The binder covers a broad surface on a protein-tyrosine-phosphatase from Rhabditidae: the helix at the start of the target's chain, a second helix with the extended loop after it, and several neighbouring loops. The binder itself is a 64-residue miniprotein with four strands and a helix.

Target sequence: MASLQEKLLAMKNKLKPTETIVMSESGKEIVEKRNSDGTFEKVEDKPEEDGQDVSNRRRKKVERLQRMGFVVDLKPDMQLAQLYPGVFLGSQDVAAELNLLKANKITHIVNCATGIQDHFPTHFQYLHIDMLDLPTTSMDEHLDTVHAFIDNCLGNNGKVLVHCNAGVSRAATFVLSYIMKKTKSGFNAALQNARTIRPAIRPNDGFIKQLKEYEERIGIEKSQ

Starting design: EESATVHVNKLSKNLVEVEVYFDGESASLIIPRDQLEDFLFGIEDVLEGVSKIKVKFLYEDEDQ

This is the structural model for those sequences.
């Protein structure tokens, strides 16, 4: 039976753009256009047409989607979820709110998102991990670094926020792996327990696979 | 009525990361920004039982 990931990837591949966008090895995008003979050429940046109202762009996008029948959720996700003593999970909305972070005595921040800056570098100690939320993204490459950062924070009586964009996949994966390591709980138990606190937690299929491999690697006996 | 939740994050000027949640499952894809609307319509065609798509943008459109 095809997973949600497989169904949506197949559907995406049926979308037929006139331009192809390619990520370079450095993560920089390059725009290419397919010619009629099958070759590609680099497309120059197109200047924007006059009359575009930059100050209203978000409102027009929301209105267009609503006219098409979609529900647009404009509500920020402000949950700062403590999943382990001193270890918090949240979205970028939380990570951008200085007063909330200070009120909860956050001292350290793990930023797991590509393209989101460290908002308050003079207030918190940051570990920045550029990760895309894709099934092929490796968590193992960063695992020891993130765990050591959290250990150091907690060892100094600090509190750490681990965040990404939505606070449900990348960041959750690291927090789950940390909980599994520190409590010797299996993946399924750790995930279910974390979801009682933050129901939004939904690591992508690739991260789920890597967490199950991690479970075996650290020697946790699975419940029958 | 079943709904799908779609979170949209900016990766670059021309690319977005879409995170889709439906029926207890999740998926993540990178798509060109100009294909977002077609992608959202495609969700309704591919996922049986979807009657509502809730979209949340995780970034500001301008000057971010």
């Amino acid at each position: 039976m095809a997973s949600l990931q497989e169904k949506l990837l197949a559907m995406k591949n049926k979308l037929k753009p006139t331009e192809t966008i390619v990520m370079s090895e450095s993560g920089k995008e390059i725009v290419e256009k397919r010619n009629s003979d099958g070759t590609f050429e680099k497309v120059e940046d197109k200047p924007e047409e006059d009359g575009q109202d930059v100050s209203n762009r978000r409102r027009k996008k929301v209105e267009r989607l609503q006219r098409m029948g979609f529900v647009v959720d404009l509500k920020p996700d402000m949950q700062l979820a403590q999943l382990y003593p001193g270890v918090f999970l949240g979205s970028q909305d939380v990570a951008a709110e200085l007063n909330l972070l200070k009120a909860n005595k956050i001292t350290h921040i793990v930023n797991c998102a590509t393209g989101i800056q460290d908002h308050f570098p003079t207030h918190f100690q940051y570990l920045h991990i550029d990760m895309l939320d894709l099934p092929t993204t490796s968590m193992d490459e960063h695992l020891d670094t993130v765990h050591a950062f959290i250990d150091n924070c907690l060892g100094n009586n600090g509190k750490v926020l681990v965040h990404c964009n939505a606070g449900v996949s990348r960041a959750a994966t690291f927090v789950l792996s940390y909980i599994m390591k520190k409590t010797k709980s299996g993946f399924n138990a750790a995930l279910q327990n974390a979801r009682t606190i933050r129901p939004a937690i939904r690591p992508n299929d690739g991260f789920i696979k890597q967490l199950k491999e991690y479970e075996e690697r650290i020697g946790i006996e699975k419940s029958q | 009525e079943e709904s799908a939740t779609v979170h949209v994050n900016k990766l670059s000027k021309n690319l977005v990361e879409v995170e889709v949640y439906f029926d207890g499952e999740s998926a993540s894809l990178i798509i060109p920004r100009d294909q977002l609307e077609d992608f959202l319509f495609g969700i309704e065609d591919v996922l049986e039982g979807v009657s509502k798509i809730k979209v949340k943008f995780l970034y500001e459109d301008e000057d971010q």

Nothing here has been tested at the bench; all structures and outcomes are computed. Each trial swaps binder residues in the working design, the best so far, and is compared with it.

## Trial 1: Val20Leu

Q: Binder Val20, in strand 2, rests against target Leu8. What does the longer side chain of Val20Leu do?

A: The calculation strongly disfavors it. No reliable binding arrangement emerges; perhaps there is little room here, or the strand prefers valine's branching.

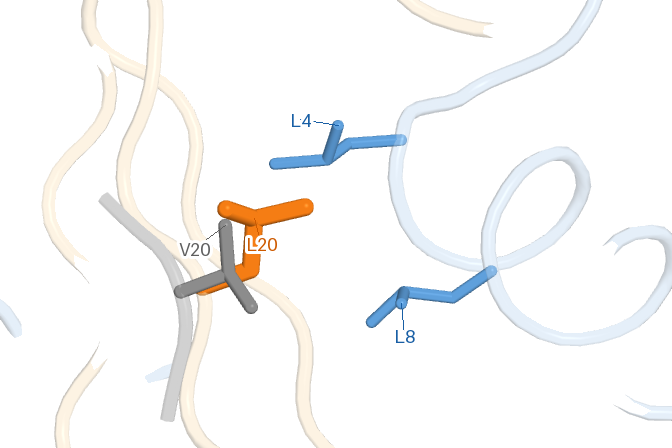
Val20Leu near target Leu4 and Leu8, with the old side chain gray, the new one orange and target residues blue. Only one of the repeated predictions is pictured each time, with dashes for its possible hydrogen bonds; a bond that most other predictions lack is treated as absent in the text.

## Trial 2: Lys56Ile

Q: Binder Lys56, in strand 4, lies against target Asp73, hydrogen-bonds to target Lys75's backbone and forms a salt bridge with target Asp93. How does Lys56Ile fare?

A: It is expected to be a much weaker binder. Its placement becomes uncertain, probably because isoleucine offers this acidic patch neither charge nor a side-chain hydrogen bond.

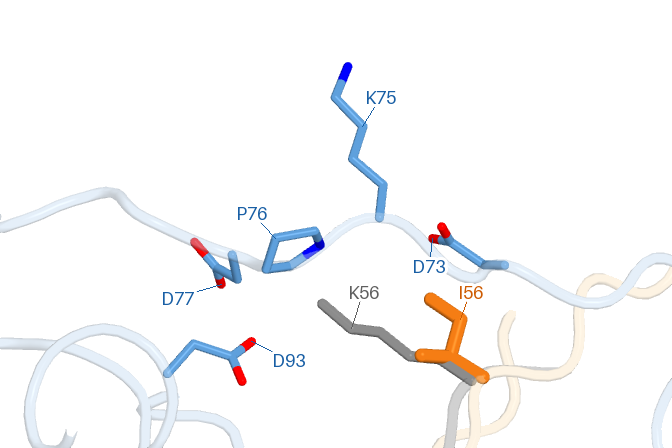
Lys56Ile, laid onto the earlier design's pose, near target Asp73, Lys75 and Asp93.

## Trial 3: Ile43Tyr

Q: Ile43, in the binder's helix, grazes target Leu8 and Met11. What follows from Ile43Tyr?

A: The swap is heavily disfavored by the calculation. The complex is poorly defined, possibly because the ring crowds the helix's packing.

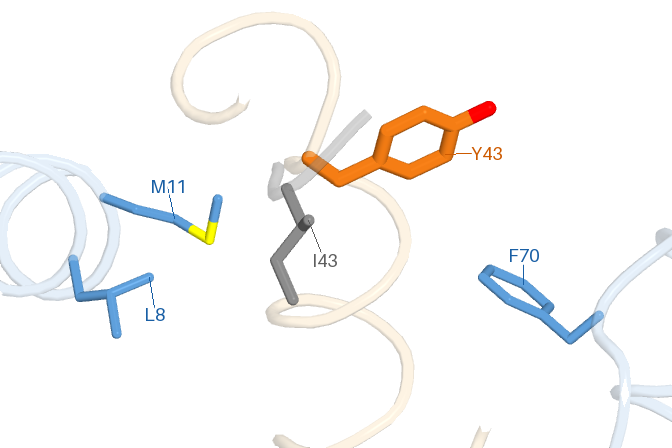
Ile43Tyr beside target Leu8, Met11 and Phe70.

## Trial 4: Asn9Met

Q: Binder Asn9, in strand 1, hydrogen-bonds to target Asn165. What does Asn9Met change?

A: Predicted binding is about the same, and the working design stays. Methionine contacts target Gly115, Ile116 and Asn165, packing that may offset the lost hydrogen bond.

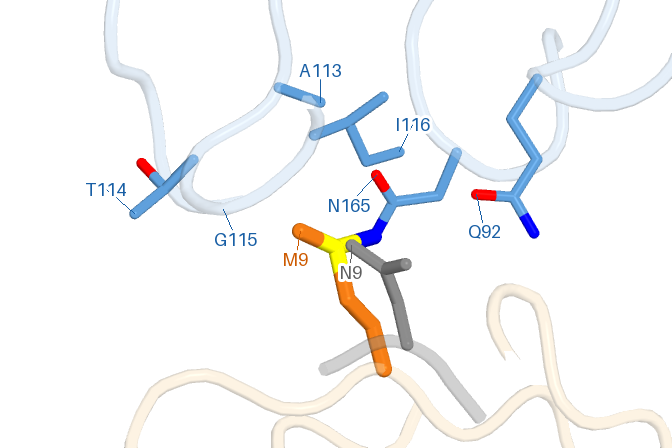
Asn9Met with target Gly115, Ile116 and Asn165.

## Trial 5: Glu17Trp, Pro32Leu, Phe39Val

Q: Binder Glu17, in strand 2, hydrogen-bonds to the target's Asn165 and Asp133 backbone and pairs with its Arg170. Binder Pro32, in strand 3, brushes target Ile21, while the helix's Phe39 meets target Met11 and Leu15. What happens with Glu17Trp, Pro32Leu and Phe39Val?

A: The calculation has no clear preference, so none is kept. Trp17 and Val39 make only faint contact, and Leu32 nothing steady. Removing repulsion between Glu17 and target Asp133 might balance the losses.

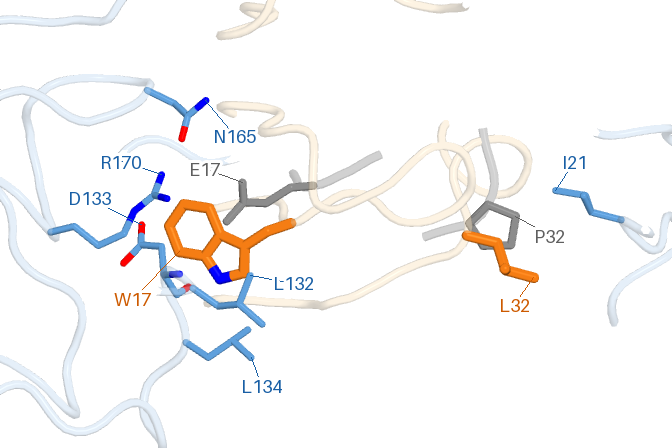
Glu17Trp and Pro32Leu with target Ile21, Asp133 and Arg170.

## Trial 6: Lys13His, Lys56His, Glu62His

Q: In the binder's loops, Lys13 skims target Glu29 and Glu62 touches target Val54; binder Lys56 pairs with target Asp93. How do Lys13His, Lys56His and Glu62His do together?

A: A much weaker binder is expected, with no dependable pose. Mostly uncharged histidine probably cannot maintain Lys56's salt bridge, though the other swaps may contribute.

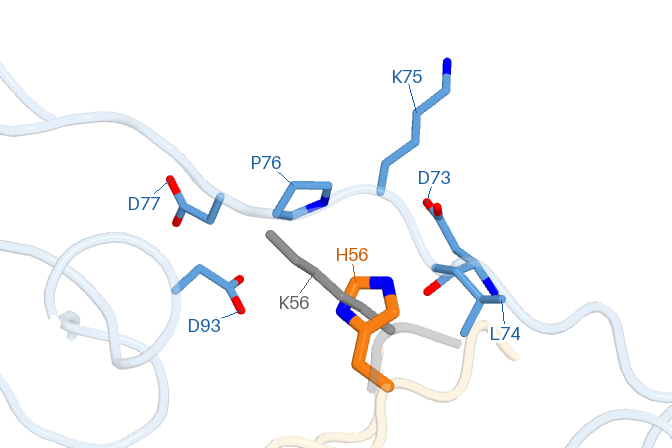
Lys56His among target Asp73, Lys75 and Asp93.

## Trial 7: Tyr21Asp

Q: Binder Tyr21, in strand 2, leans on target Val168 and Arg202. What comes of Tyr21Asp?

A: The calculation disfavors it. The binder cannot be placed with confidence, suggesting that a negative charge near the arginine does not replace the ring's packing.

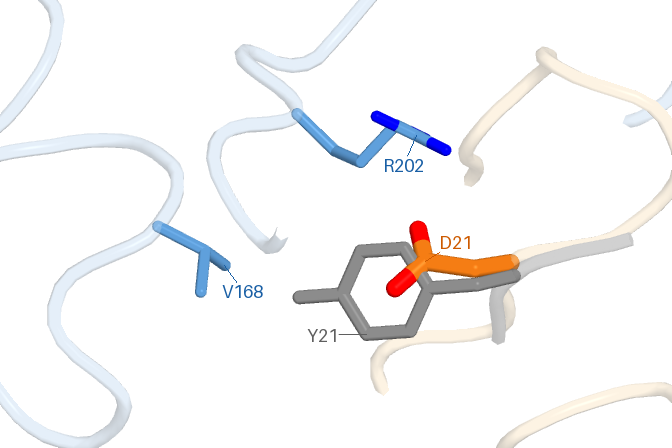
Tyr21Asp near target Val168 and Arg202.

## Trial 8: Ala27Tyr

Q: Binder Ala27, in strand 3, sits against target Leu4 and Gln5. What does Ala27Tyr do?

A: This variant is expected to be a weaker binder. Tyrosine also reaches target Leu8 and Leu9, but binder Ser28 loses its backbone hydrogen bond to target Gln5. The ring may wedge strand and helix apart.

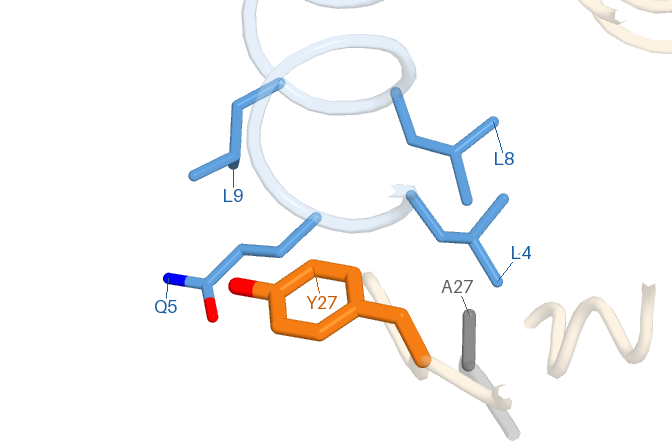
Ala27Tyr with target Leu4, Gln5, Leu8 and Leu9.

## Trial 9: Ile30Leu

Q: Binder Ile30, in strand 3, touches target Leu134, and its backbone hydrogen-bonds to target Lys12. Does Ile30Leu matter?

A: It is favored by the calculation and joins the working design. Both contacts persist, and binder Phe39 now meets target Lys12. Leucine's shape may fit better, although the contacts hardly explain why.

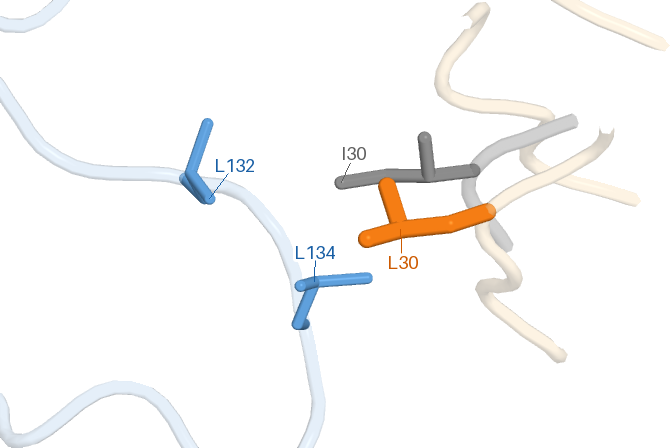
Ile30Leu beside target Leu132 and Leu134.

## Trial 10: Val55Gly

Q: Binder Val55, in strand 4, pairs backbone to backbone with target Val71 and Asp73. How does Val55Gly fare?

A: It is expected to be a far weaker binder. The hydrogen bonds survive, but the binder's helix loses some contact with target Met68 and Phe70. Flexible glycine probably loosens the strand and nearby packing.

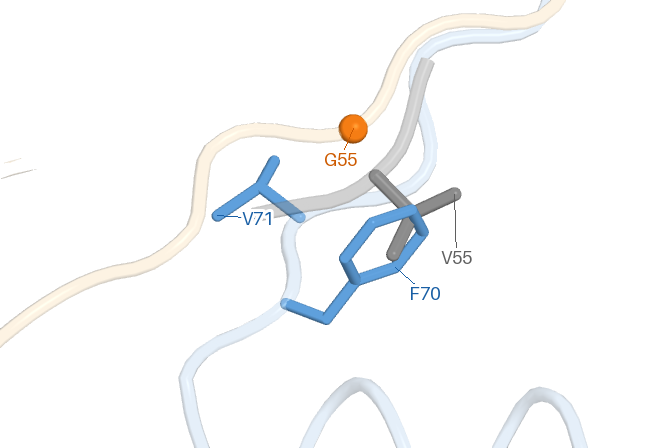
Val55Gly near target Phe70 and Val71.

## Trial 11: Glu17Gln, Phe57Leu, Asp63Met

Q: Binder Glu17 bonds to target Asp133's backbone, strand 4's Phe57 contacts target Lys61, Leu65 and Val72, and Asp63 in the binder's tail has no steady partner. What of Glu17Gln, Phe57Leu and Asp63Met?

A: Expected binding is essentially unchanged, and none carries forward. Gln17 keeps the hydrogen bond, Leu57 still meets target Leu65, and Met63 grazes target Gln117. The replacements may do similar jobs, or their effects may cancel.

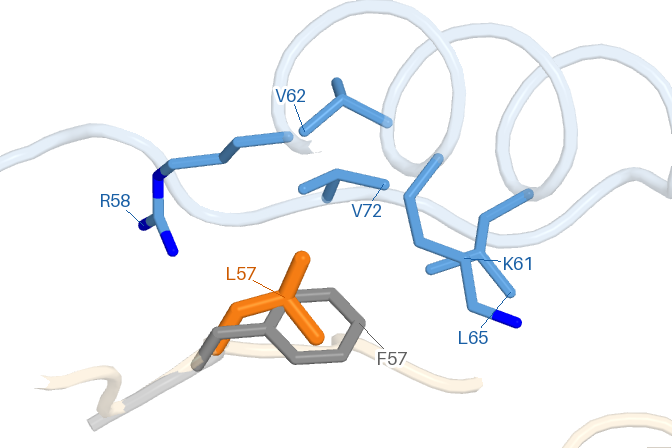
Phe57Leu with target Arg58, Lys61, Leu65 and Val72.

## Trial 12: Phe22Leu, Leu30Ala, Lys56Ile

Q: Binder Phe22, in strand 2, brushes target Leu4; binder Leu30 meets target Leu134, and binder Lys56 pairs with target Asp93. What follows from Phe22Leu, Leu30Ala and Lys56Ile?

A: The calculation strongly disfavors the set, and no trustworthy pose results. Lys56Ile did similar damage alone, so it may suffice to explain this.

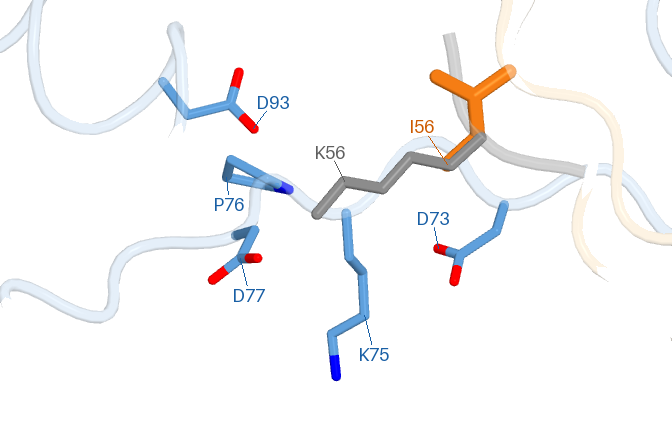
Lys56Ile beside target Asp73, Lys75 and Asp93.

## Trial 13: Glu19Asn

Q: Binder Glu19, in strand 2, lies against target Asp133. What does Glu19Asn do?

A: A stronger binder is expected, and the working design takes the swap. Asparagine only skims Asp133, while binder Gly24 gains a backbone hydrogen bond to target Arg202. Relief of repulsion between negative charges is the likely reason.

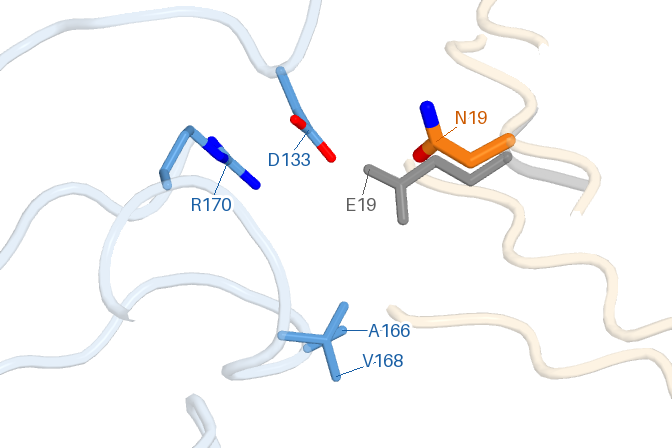
Glu19Asn near target Asp133 and Arg170.

## Trial 14: Leu30Arg

Q: Binder Leu30 rests on target Leu134, its backbone bonded to target Lys12. How does Leu30Arg compare?

A: It is sharply disfavored by the calculation. The backbone bond remains, but the Leu134 contact disappears, as do hydrogen bonds from binder Asn9, Glu17 and Gly24. A long, charged side chain seems ill suited to this nonpolar spot.

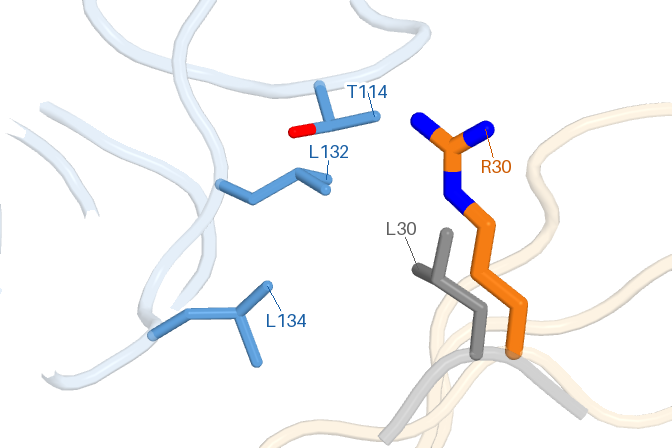
Leu30Arg with target Thr114, Leu132 and Leu134.

## Trial 15: Asn9Phe, Asn19Glu, Asp34Glu

Q: Binder Asn9 bonds to target Asn165, binder Asn19 skims target Asp133, and Asp34 in the binder's helix grazes the target's Glu19. What do Asn9Phe, Asn19Glu and Asp34Glu give?

A: The result is expected to be a much weaker binder. Phe9 touches Asn165 without hydrogen-bonding, Glu34 has no stable contact, and position 19 again puts negative charge beside Asp133. That repulsion probably contributes, though no swap is isolated here.

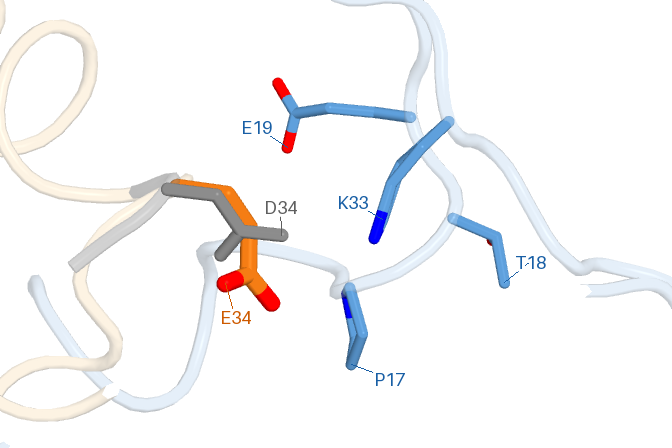
Asp34Glu near target Thr18, Glu19 and Lys33.

## Trial 16: Ser26Ala, Gln35Tyr, Val55Ile

Q: Binder Ser26, in strand 3, lightly touches target Arg202 and its surroundings. The helix's Gln35 meets target Leu15 and Pro17, and binder Val55 now contacts target Phe70. What about Ser26Ala, Gln35Tyr and Val55Ile?

A: The calculation favors the set, and all three are kept. Ala26 settles against target Arg202, Tyr35 adds target Lys16, and Ile55 adds target Val72 while retaining its backbone pairing. Binder Arg33 also gains a salt bridge with target Glu19. Fuller packing may explain the gain, but no single swap can claim it.

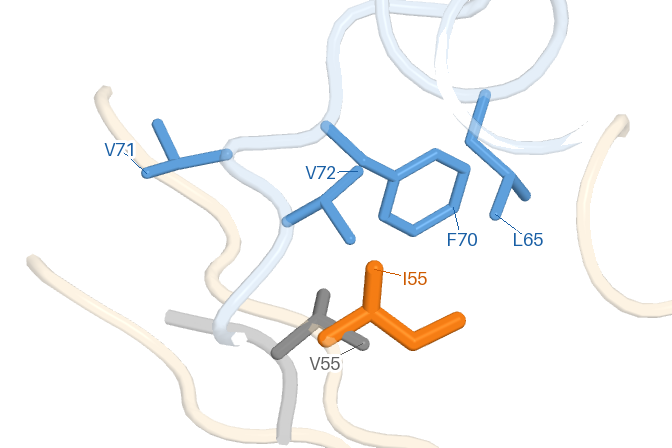
Val55Ile with target Phe70, Val71 and Val72.

## What this target wants

The best design carries Glu19Asn, Ser26Ala, Ile30Leu, Gln35Tyr and Val55Ile, and is expected to be a far stronger binder than the start, with a confidently modelled interface.

Final design: EESATVHVNKLSKNLVEVNVYFDGEAASLLIPRDYLEDFLFGIEDVLEGVSKIKIKFLYEDEDQ

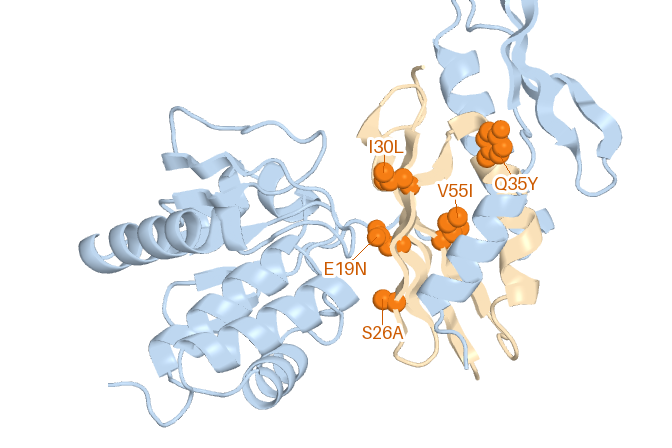
The whole final complex, target pale blue and binder pale orange, with side chains that differ from the start as orange spheres.

The predictions favor a binder whose strand 4 pairs with target Val71 and Asp73, with a branched hydrophobic residue at position 55 and lysine at 56 reaching target Asp93. On strands 2 and 3, they favor compact Val20 and Ala27 against the target's first helix, Tyr21 against target Arg202, Leu30 against target Leu134, and neutral Asn19 beside target Asp133. Binder Ala26, Tyr35 and Ile55 are supported only as a group, while positions 9, 17 and 57 appear to tolerate some change.

The predictions argue against added bulk at binder positions 20, 27 and 43, acidic residues at 19 and 21, arginine at 30, glycine at 55, and giving up the positive charge at 56.